Engineer: The target is an HTH tetR-type domain-containing protein from Pseudomonadota: MSKVEQNREKKKQVILVAAKNAFLSEGYTAASMDSIAAEAKITKQTLYRYFPSKFNLFQSTLAKLGEGFNERYLQHLSQKDTHDALIAFAKEFMQFHLSGEHIATQRLLIAEVNQSPEIIESFMEMSSDSTSRALHVFFAERFDLVNPETKIDLWLGMLLAPRAKALLGMPTLNSEQIEKHVIEATELLLAGICESTTL

The starting nanobody is: QVQLVESGGALVQPGGSLRLSCAASGFTSGLYAMRWYRQAPGKEREWVAGIIGYRSGTSYEDSVKGRFTISRDDARNTVYLQMNSLKPEDTAVYYCAKPFYFKKESPNGYWGQGTQVTVSS

A model of the two together, with the target as the first chain:
Amino acid sequence: MSKVEQNREKKKQVILVAAKNAFLSEGYTAASMDSIAAEAKITKQTLYRYFPSKFNLFQSTLAKLGEGFNERYLQHLSQKDTHDALIAFAKEFMQFHLSGEHIATQRLLIAEVNQSPEIIESFMEMSSDSTSRALHVFFAERFDLVNPETKIDLWLGMLLAPRAKALLGMPTLNSEQIEKHVIEATELLLAGICESTTL
Amino acid sequence: QVQLVESGGALVQPGGSLRLSCAASGFTSGLYAMRWYRQAPGKEREWVAGIIGYRSGTSYEDSVKGRFTISRDDARNTVYLQMNSLKPEDTAVYYCAKPFYFKKESPNGYWGQGTQVTVSS
Repeated sequence: MSKVEQNREKKKQVILVAAKNAFLSEGYTAASMDSIAAEAKITKQTLYRYFPSKFNLFQSTLAKLGEGFNERYLQHLSQKDTHDALIAFAKEFMQFHLSGEHIATQRLLIAEVNQSPEIIESFMEMSSDSTSRALHVFFAERFDLVNPETKIDLWLGMLLAPRAKALLGMPTLNSEQIEKHVIEATELLLAGICESTTL
Repeated sequence: QVQLVESGGALVQPGGSLRLSCAASGFTSGLYAMRWYRQAPGKEREWVAGIIGYRSGTSYEDSVKGRFTISRDDARNTVYLQMNSLKPEDTAVYYCAKPFYFKKESPNGYWGQGTQVTVSS
């Protein structure tokens, strides 16, 4: 990567941090490109050169929040033992979805649902598309299931059960509690699948 | 590293009983899913029984249903196969396995070395 590309990337990261803070504190509708530029200590003109709209900037902020999770879950799903792969994926899945930044993002989306439905649609496309495809491929490979989609949805629903309380400001799970929850949810899924098929 | 070690194979008379043990070591996660297989001379290895979780699910090949019982002791990291009403056609090397996949076909997994069961008068 050239020095010019390195400096451009550093500037993008400064902008993304400032934008994230503005969106999470003010909401999407109320956040302004002026205030984001001020927080990033750049001109509004410079900000638009990197991100041509508030919507584009918001999408880039969401993509940054999910960065690394996609790579890590692909690694987990490549493990030989199916039980171990699912446990490792599910721990990573819960840690991401119970993180402070994810909870704050979900609260923002809920508050904006009536005014800015386009950001809801963008978030849903970004978060569900790659995870859904990877899990479908994994389940088709590892189980004798014709239509695994509902079982995957039910499993992810069990994993996300603690998120509702976290959205309401209640205490989140620690690492030991996450591990216990992941094991119980995953083994319920596997027991259900294996009772309907031959071991 | 990971190991599965079967024991308890013996020579028994028809109608007799045996309990096979499969001791597991080196696994970082528990023994969630375990299976027993057997291979008679000149035959393909065949699935005999499977267990997932404590008391949550067991399954058996048709010819052993009602005669064989798979069980586990999580504290000892051991899986058992109780074999009752043994018949000459049960003569085989018995293997325990920790499967990688939950498919109908017998997929790859971790395997023990096997223990010989011989049923004859």

Analyst: All structures and binding outcomes here are computed predictions, not measurements.

Engineer: Numbering sequentially along each chain, the first candidate changes the binder's tyrosine 101 to asparagine, in CDR3. What happens?

Analyst: Predicted binding is essentially unchanged, so the starting design remains the parent sequence. Tyr101 hydrogen-bonds to the target's Glu141 and lies against it and Arg142. Asparagine keeps only the Arg142 contact, but the binder's Lys103 gains a hydrogen bond to the backbone of target Ala140, which may compensate.

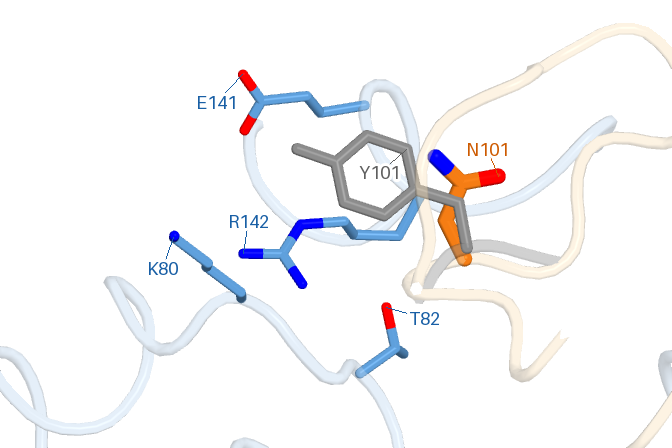
Tyrosine 101 to asparagine near Glu141 and Arg142, with the old side chain gray, the new one orange and target residues blue. Here and below, any dashes link polar atoms that lie close in one sampled model; the text goes by what most predictions agree on, which may be fewer bonds.

Engineer: What about tyrosine 32 to tryptophan, in CDR1?

Analyst: Computed binding stays about level, and the edit is not kept. Tyrosine rests against the target's His83, Glu187 and Leu190. The larger tryptophan ring still reaches His83 and Leu190, trading the Glu187 contact for a hydrogen bond to His83, apparently an even exchange.

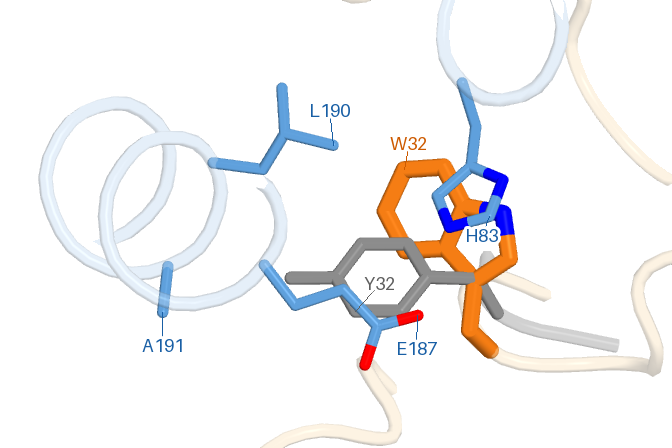
Tyrosine 32 to tryptophan, with target His83, Glu187, Leu190 and Ala191.

Engineer: And phenylalanine 100 to arginine with tyrosine 101 to lysine, both in CDR3?

Analyst: The pair is predicted to weaken binding greatly. In the parent sequence, Phe100 lies against the target's Lys80 and Asp81 while its backbone hydrogen-bonds to Thr82. Replacing two neighboring rings with flexible, positively charged chains may cost packing, but the candidate has no reliable bound structure to show it.

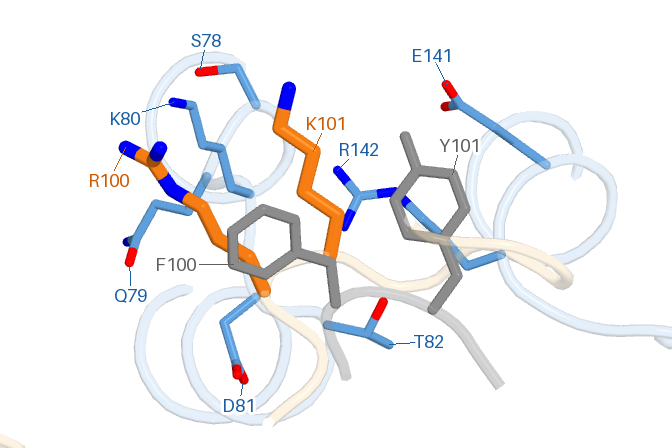
Phenylalanine 100 to arginine and tyrosine 101 to lysine, overlaid on the parent pose near target Lys80, Asp81, Glu141 and Arg142.

Engineer: How does lysine 98 to histidine fare, at the start of CDR3?

Analyst: Computed binding goes down sharply. Lys98 forms a salt bridge with the target's Asp81. Histidine is shorter and mostly uncharged at neutral pH, so it probably cannot maintain that pairing, though its own contacts are uncertain.

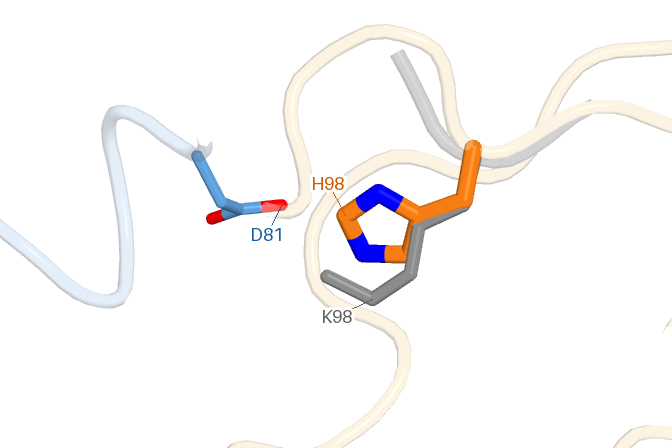
Lysine 98 to histidine, overlaid on the parent pose beside target Asp81.

Engineer: What does phenylalanine 100 to asparagine do?

Analyst: It is predicted to impair binding severely, leaving no dependable placement for the nanobody. Asparagine could in principle make the same backbone bonds to target Thr82, so the side chain seems to matter too, perhaps through packing or the shape of the loop.

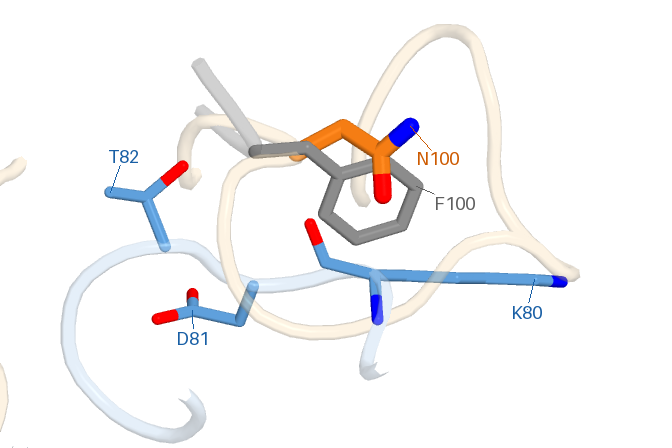
Phenylalanine 100 to asparagine, overlaid on the parent pose with target Lys80, Asp81 and Thr82.

Engineer: Suppose phenylalanine 100 to glutamine comes with phenylalanine 102 to histidine, also in CDR3?

Analyst: Predicted binding is reduced. The binder's Phe102 normally nestles among the target's Thr82, Phe143, Leu190 and Cys194, with a backbone hydrogen bond to Arg142. That largely nonpolar patch should suit histidine less well, but the new contacts are unclear and either edit could be responsible.

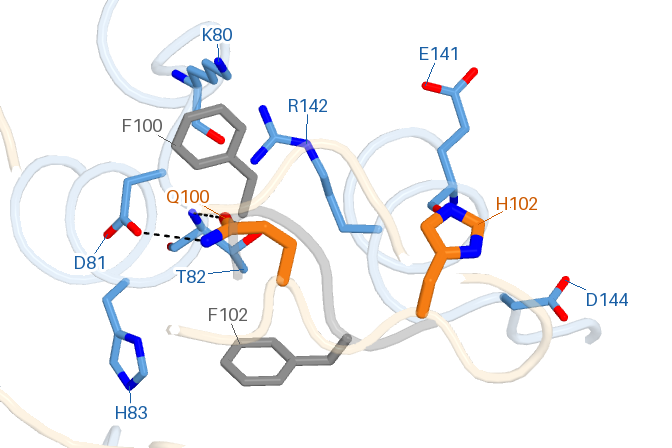
Phenylalanine 100 to glutamine and phenylalanine 102 to histidine, with target Lys80 through His83, Glu141, Arg142 and Asp144.

Engineer: What about tyrosine 32 to arginine with lysine 103 to histidine, in CDR1 and CDR3?

Analyst: Computed binding goes down a long way. In the parent sequence, Lys103 runs along the target's Arg142, Phe143 and Asp144 and hydrogen-bonds to the backbone of Glu141. Histidine may lack that reach, and arginine may replace the ring of Tyr32 poorly. The two effects cannot be separated, and no trustworthy arrangement emerges.

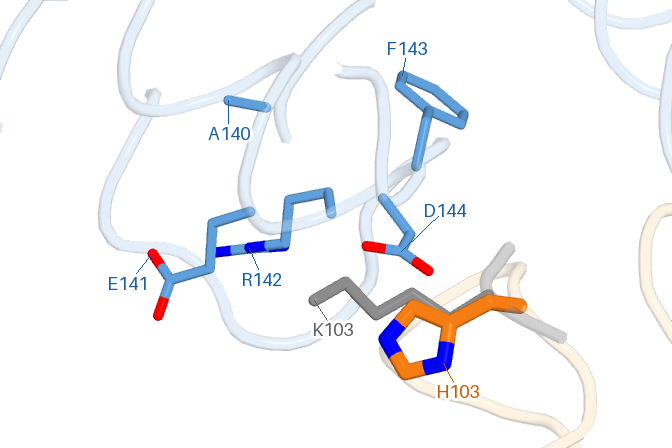
Lysine 103 to histidine, with target Ala140 through Asp144.

Engineer: And phenylalanine 100 to arginine by itself?

Analyst: Predicted binding is greatly reduced, so this edit does harm even without lysine at 101. The target's acidic Asp81 might look inviting, but Lys80 sits beside it, and a long cation may fit there less well than a neutral ring. That is an inference, since the bound geometry is unresolved.

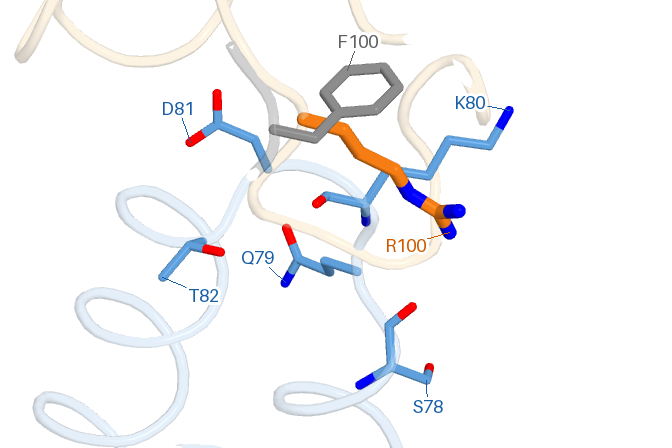
Phenylalanine 100 to arginine, overlaid on the parent pose with target Ser78 through Thr82.

Engineer: How about glycine 57 to tyrosine, in CDR2, with phenylalanine 100 to threonine?

Analyst: This candidate is predicted to improve binding and becomes the parent sequence. Glycine makes no lasting contact, whereas Tyr57 reaches the target's Ala191. Thr100 preserves the contacts with target Lys80 and Asp81 and the backbone bonds to Thr82, so a ring is not essential here. Elsewhere, the binder's Tyr54 meets target Ile183, and its Tyr32 switches from packing against target Glu187 to hydrogen-bonding with it. The broader CDR2 contact plausibly helps, though neither edit appears alone.

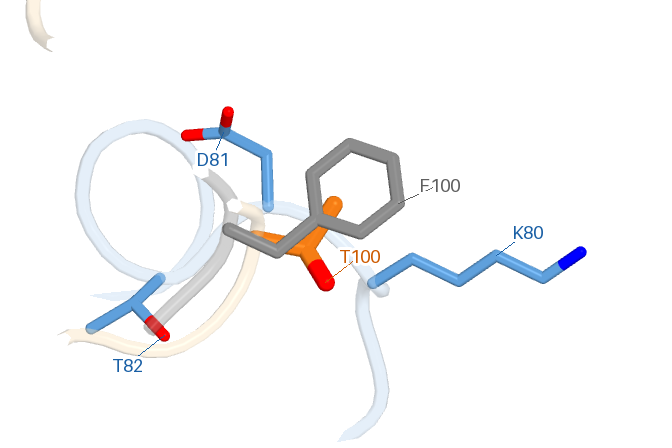
Phenylalanine 100 to threonine, with target Lys80, Asp81 and Thr82.

Engineer: From there, what follows from alanine 33 to leucine, in CDR1, with threonine 100 to phenylalanine?

Analyst: Computed binding goes up, and both edits carry forward alongside Tyr57. Neither alanine nor leucine at 33 touches the target consistently, and the restored Phe100 has the same partners as threonine, so local contacts do not explain the gain. Farther off, the binder's Tyr54 and Lys103 add backbone hydrogen bonds with target Glu187 and Arg142, respectively, and its Ser59 replaces Trp47 against target Thr198. The bulkier side chains may be settling the loops.

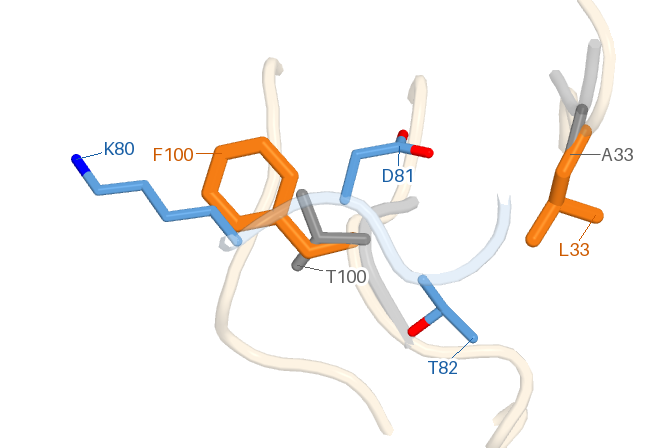
Alanine 33 to leucine and threonine 100 to phenylalanine, with target Lys80, Asp81 and Thr82.

Engineer: What about serine 59 to histidine, in CDR2, with lysine 103 to tyrosine?

Analyst: Together they are predicted to weaken binding and are set aside. His59 loses serine's contact with target Thr198 and only grazes Cys194. Lys103 spans the target from Ala140 to Asp144, hydrogen-bonding to its backbone, while tyrosine touches only Asp144. Lysine's charged tip probably suits the carbonyl oxygens at this helix end, although either loss could contribute.

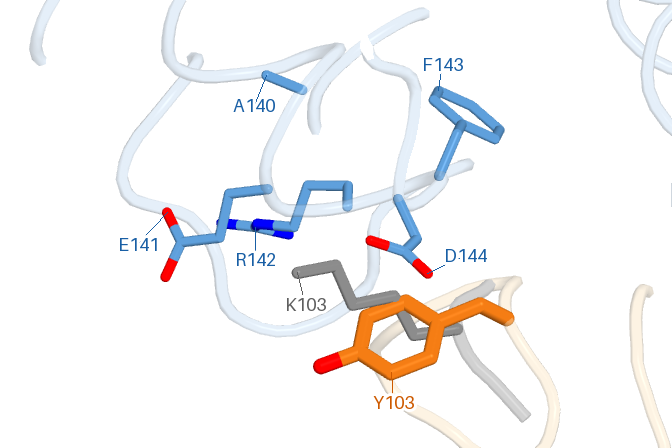
Lysine 103 to tyrosine, with target Ala140 through Asp144.

Engineer: And tyrosine 32 to aspartate with lysine 103 to glutamate?

Analyst: Predicted binding is drastically reduced, with no credible bound arrangement. Both edits put negative charge near acidic target residues: Glu187, which Tyr32 hydrogen-bonds to, and Glu141 and Asp144, which flank Lys103. Repulsion is a reasonable explanation, but each edit's share is unknown.

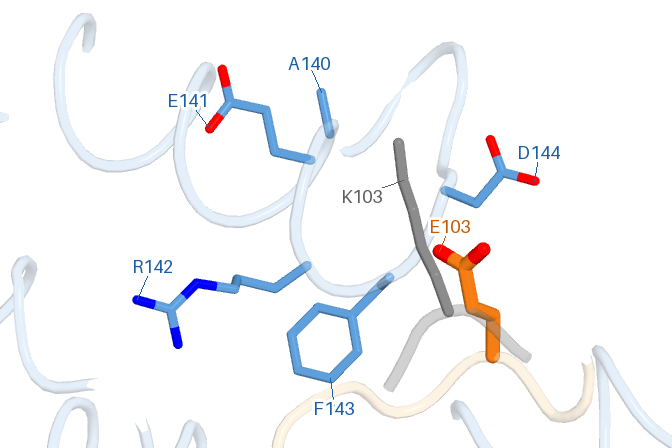
Lysine 103 to glutamate, with target Ala140 through Asp144.

Engineer: How does phenylalanine 100 to tyrosine do with tyrosine 101 to arginine?

Analyst: The combination is predicted to impair binding heavily, and the new side chains cannot be placed with confidence. An added hydroxyl may sit awkwardly by the target's Lys80 and Asp81, or arginine may be repelled by target Arg142, where Tyr101 normally rests. This pair cannot tell us whether tyrosine alone is tolerated at 100.

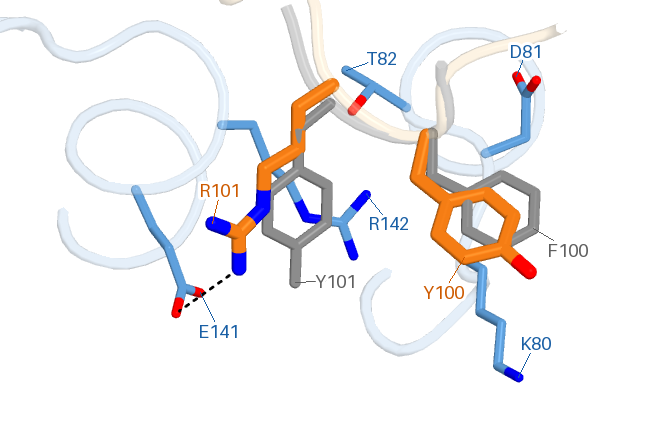
Phenylalanine 100 to tyrosine and tyrosine 101 to arginine, with target Lys80, Asp81, Thr82, Glu141 and Arg142.

Engineer: What about tyrosine 101 to phenylalanine with lysine 104 to arginine, both in CDR3?

Analyst: Computed binding holds roughly steady, so the parent sequence stays. Phe101 still lies against the target's Glu141 and Arg142 but lacks tyrosine's hydrogen bond. Lys104 has a backbone hydrogen bond to target Asp144, which arginine merely brushes, and the binder's Tyr54 stops packing against target Glu187. These interactions appear dispensable in this setting.

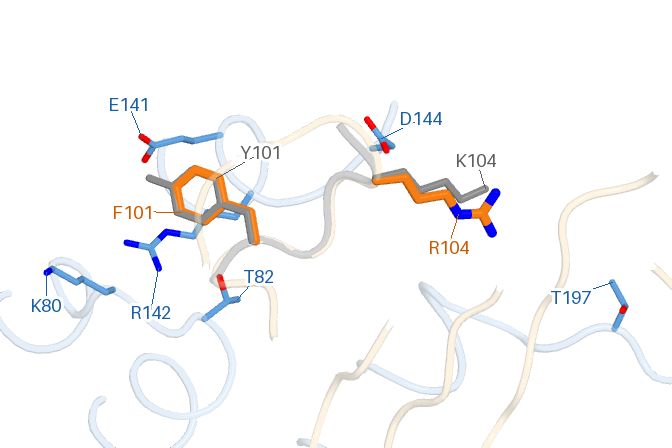
Tyrosine 101 to phenylalanine and lysine 104 to arginine, with target Glu141, Arg142 and Asp144.

Engineer: And serine 29 to leucine, in CDR1?

Analyst: It is predicted to strengthen binding and is kept. Serine only skims the target's Asp84, and leucine has no steady partner, so the effect is probably an indirect shift of CDR1. The binder's Leu31 now meets target Ile87 and Glu187. Its Tyr32 gains contact with target Asp81 while giving up Leu190 and the hydrogen bond to Glu187, and its Tyr54 also loses packing against Glu187.

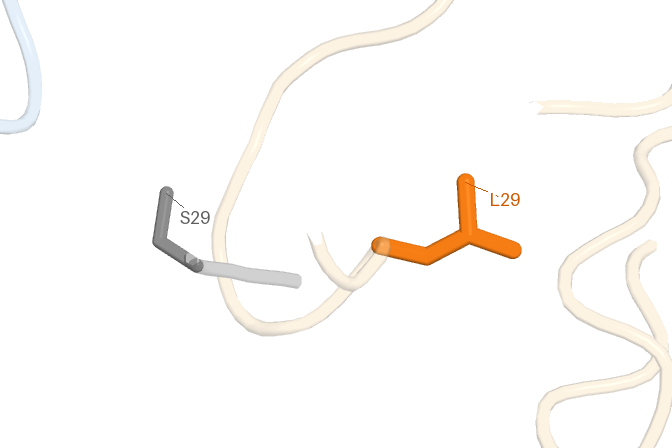
Serine 29 to leucine, with the earlier binder overlaid on the new pose and no target residue close enough to draw.

Engineer: Which design comes out best overall?

Analyst: The one carrying serine 29 to leucine, alanine 33 to leucine and glycine 57 to tyrosine, whose predicted binding is greatly improved over the start: QVQLVESGGALVQPGGSLRLSCAASGFTLGLYLMRWYRQAPGKEREWVAGIIGYRSYTSYEDSVKGRFTISRDDARNTVYLQMNSLKPEDTAVYYCAKPFYFKKESPNGYWGQGTQVTVSS

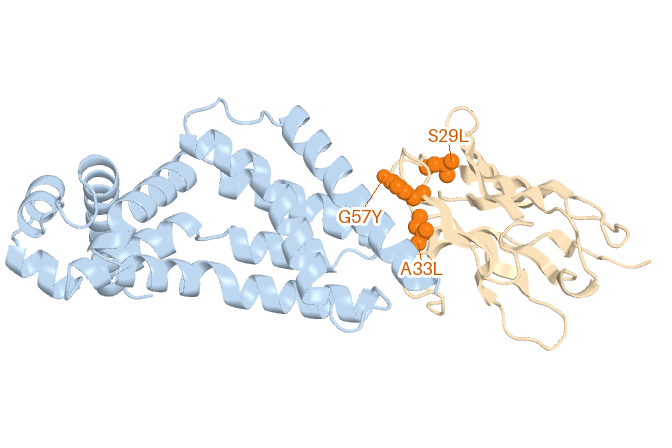
The final complex, with the target pale blue, the binder pale orange and side chains that differ from the start as orange spheres.

Engineer: What does this target want from a binder?

Analyst: The predictions favor a CDR3 that bridges two stretches of the target, Lys80 to His83 and Ala140 to Asp144. That means lysine at binder position 98 to pair with target Asp81, and phenylalanine at 100, with threonine workable alongside Tyr57. Paired edits also suggest keeping a nonpolar ring at 102, against target Phe143, Leu190 and Cys194, and lysine at 103 to reach the target's backbone. Position 101 is more forgiving, accepting asparagine or phenylalanine.

Around that core, they favor an aromatic residue at 32 beside target His83, tyrosines at 54 and 57 along the target helix from Ile183 to Ala191, and leucines at 29 and 33 that may shape CDR1. They disfavor histidine at 98 and arginine or asparagine at 100. On the less certain evidence of combined edits, they also argue against positive charge at 101, either charge at 32, and replacing Lys103.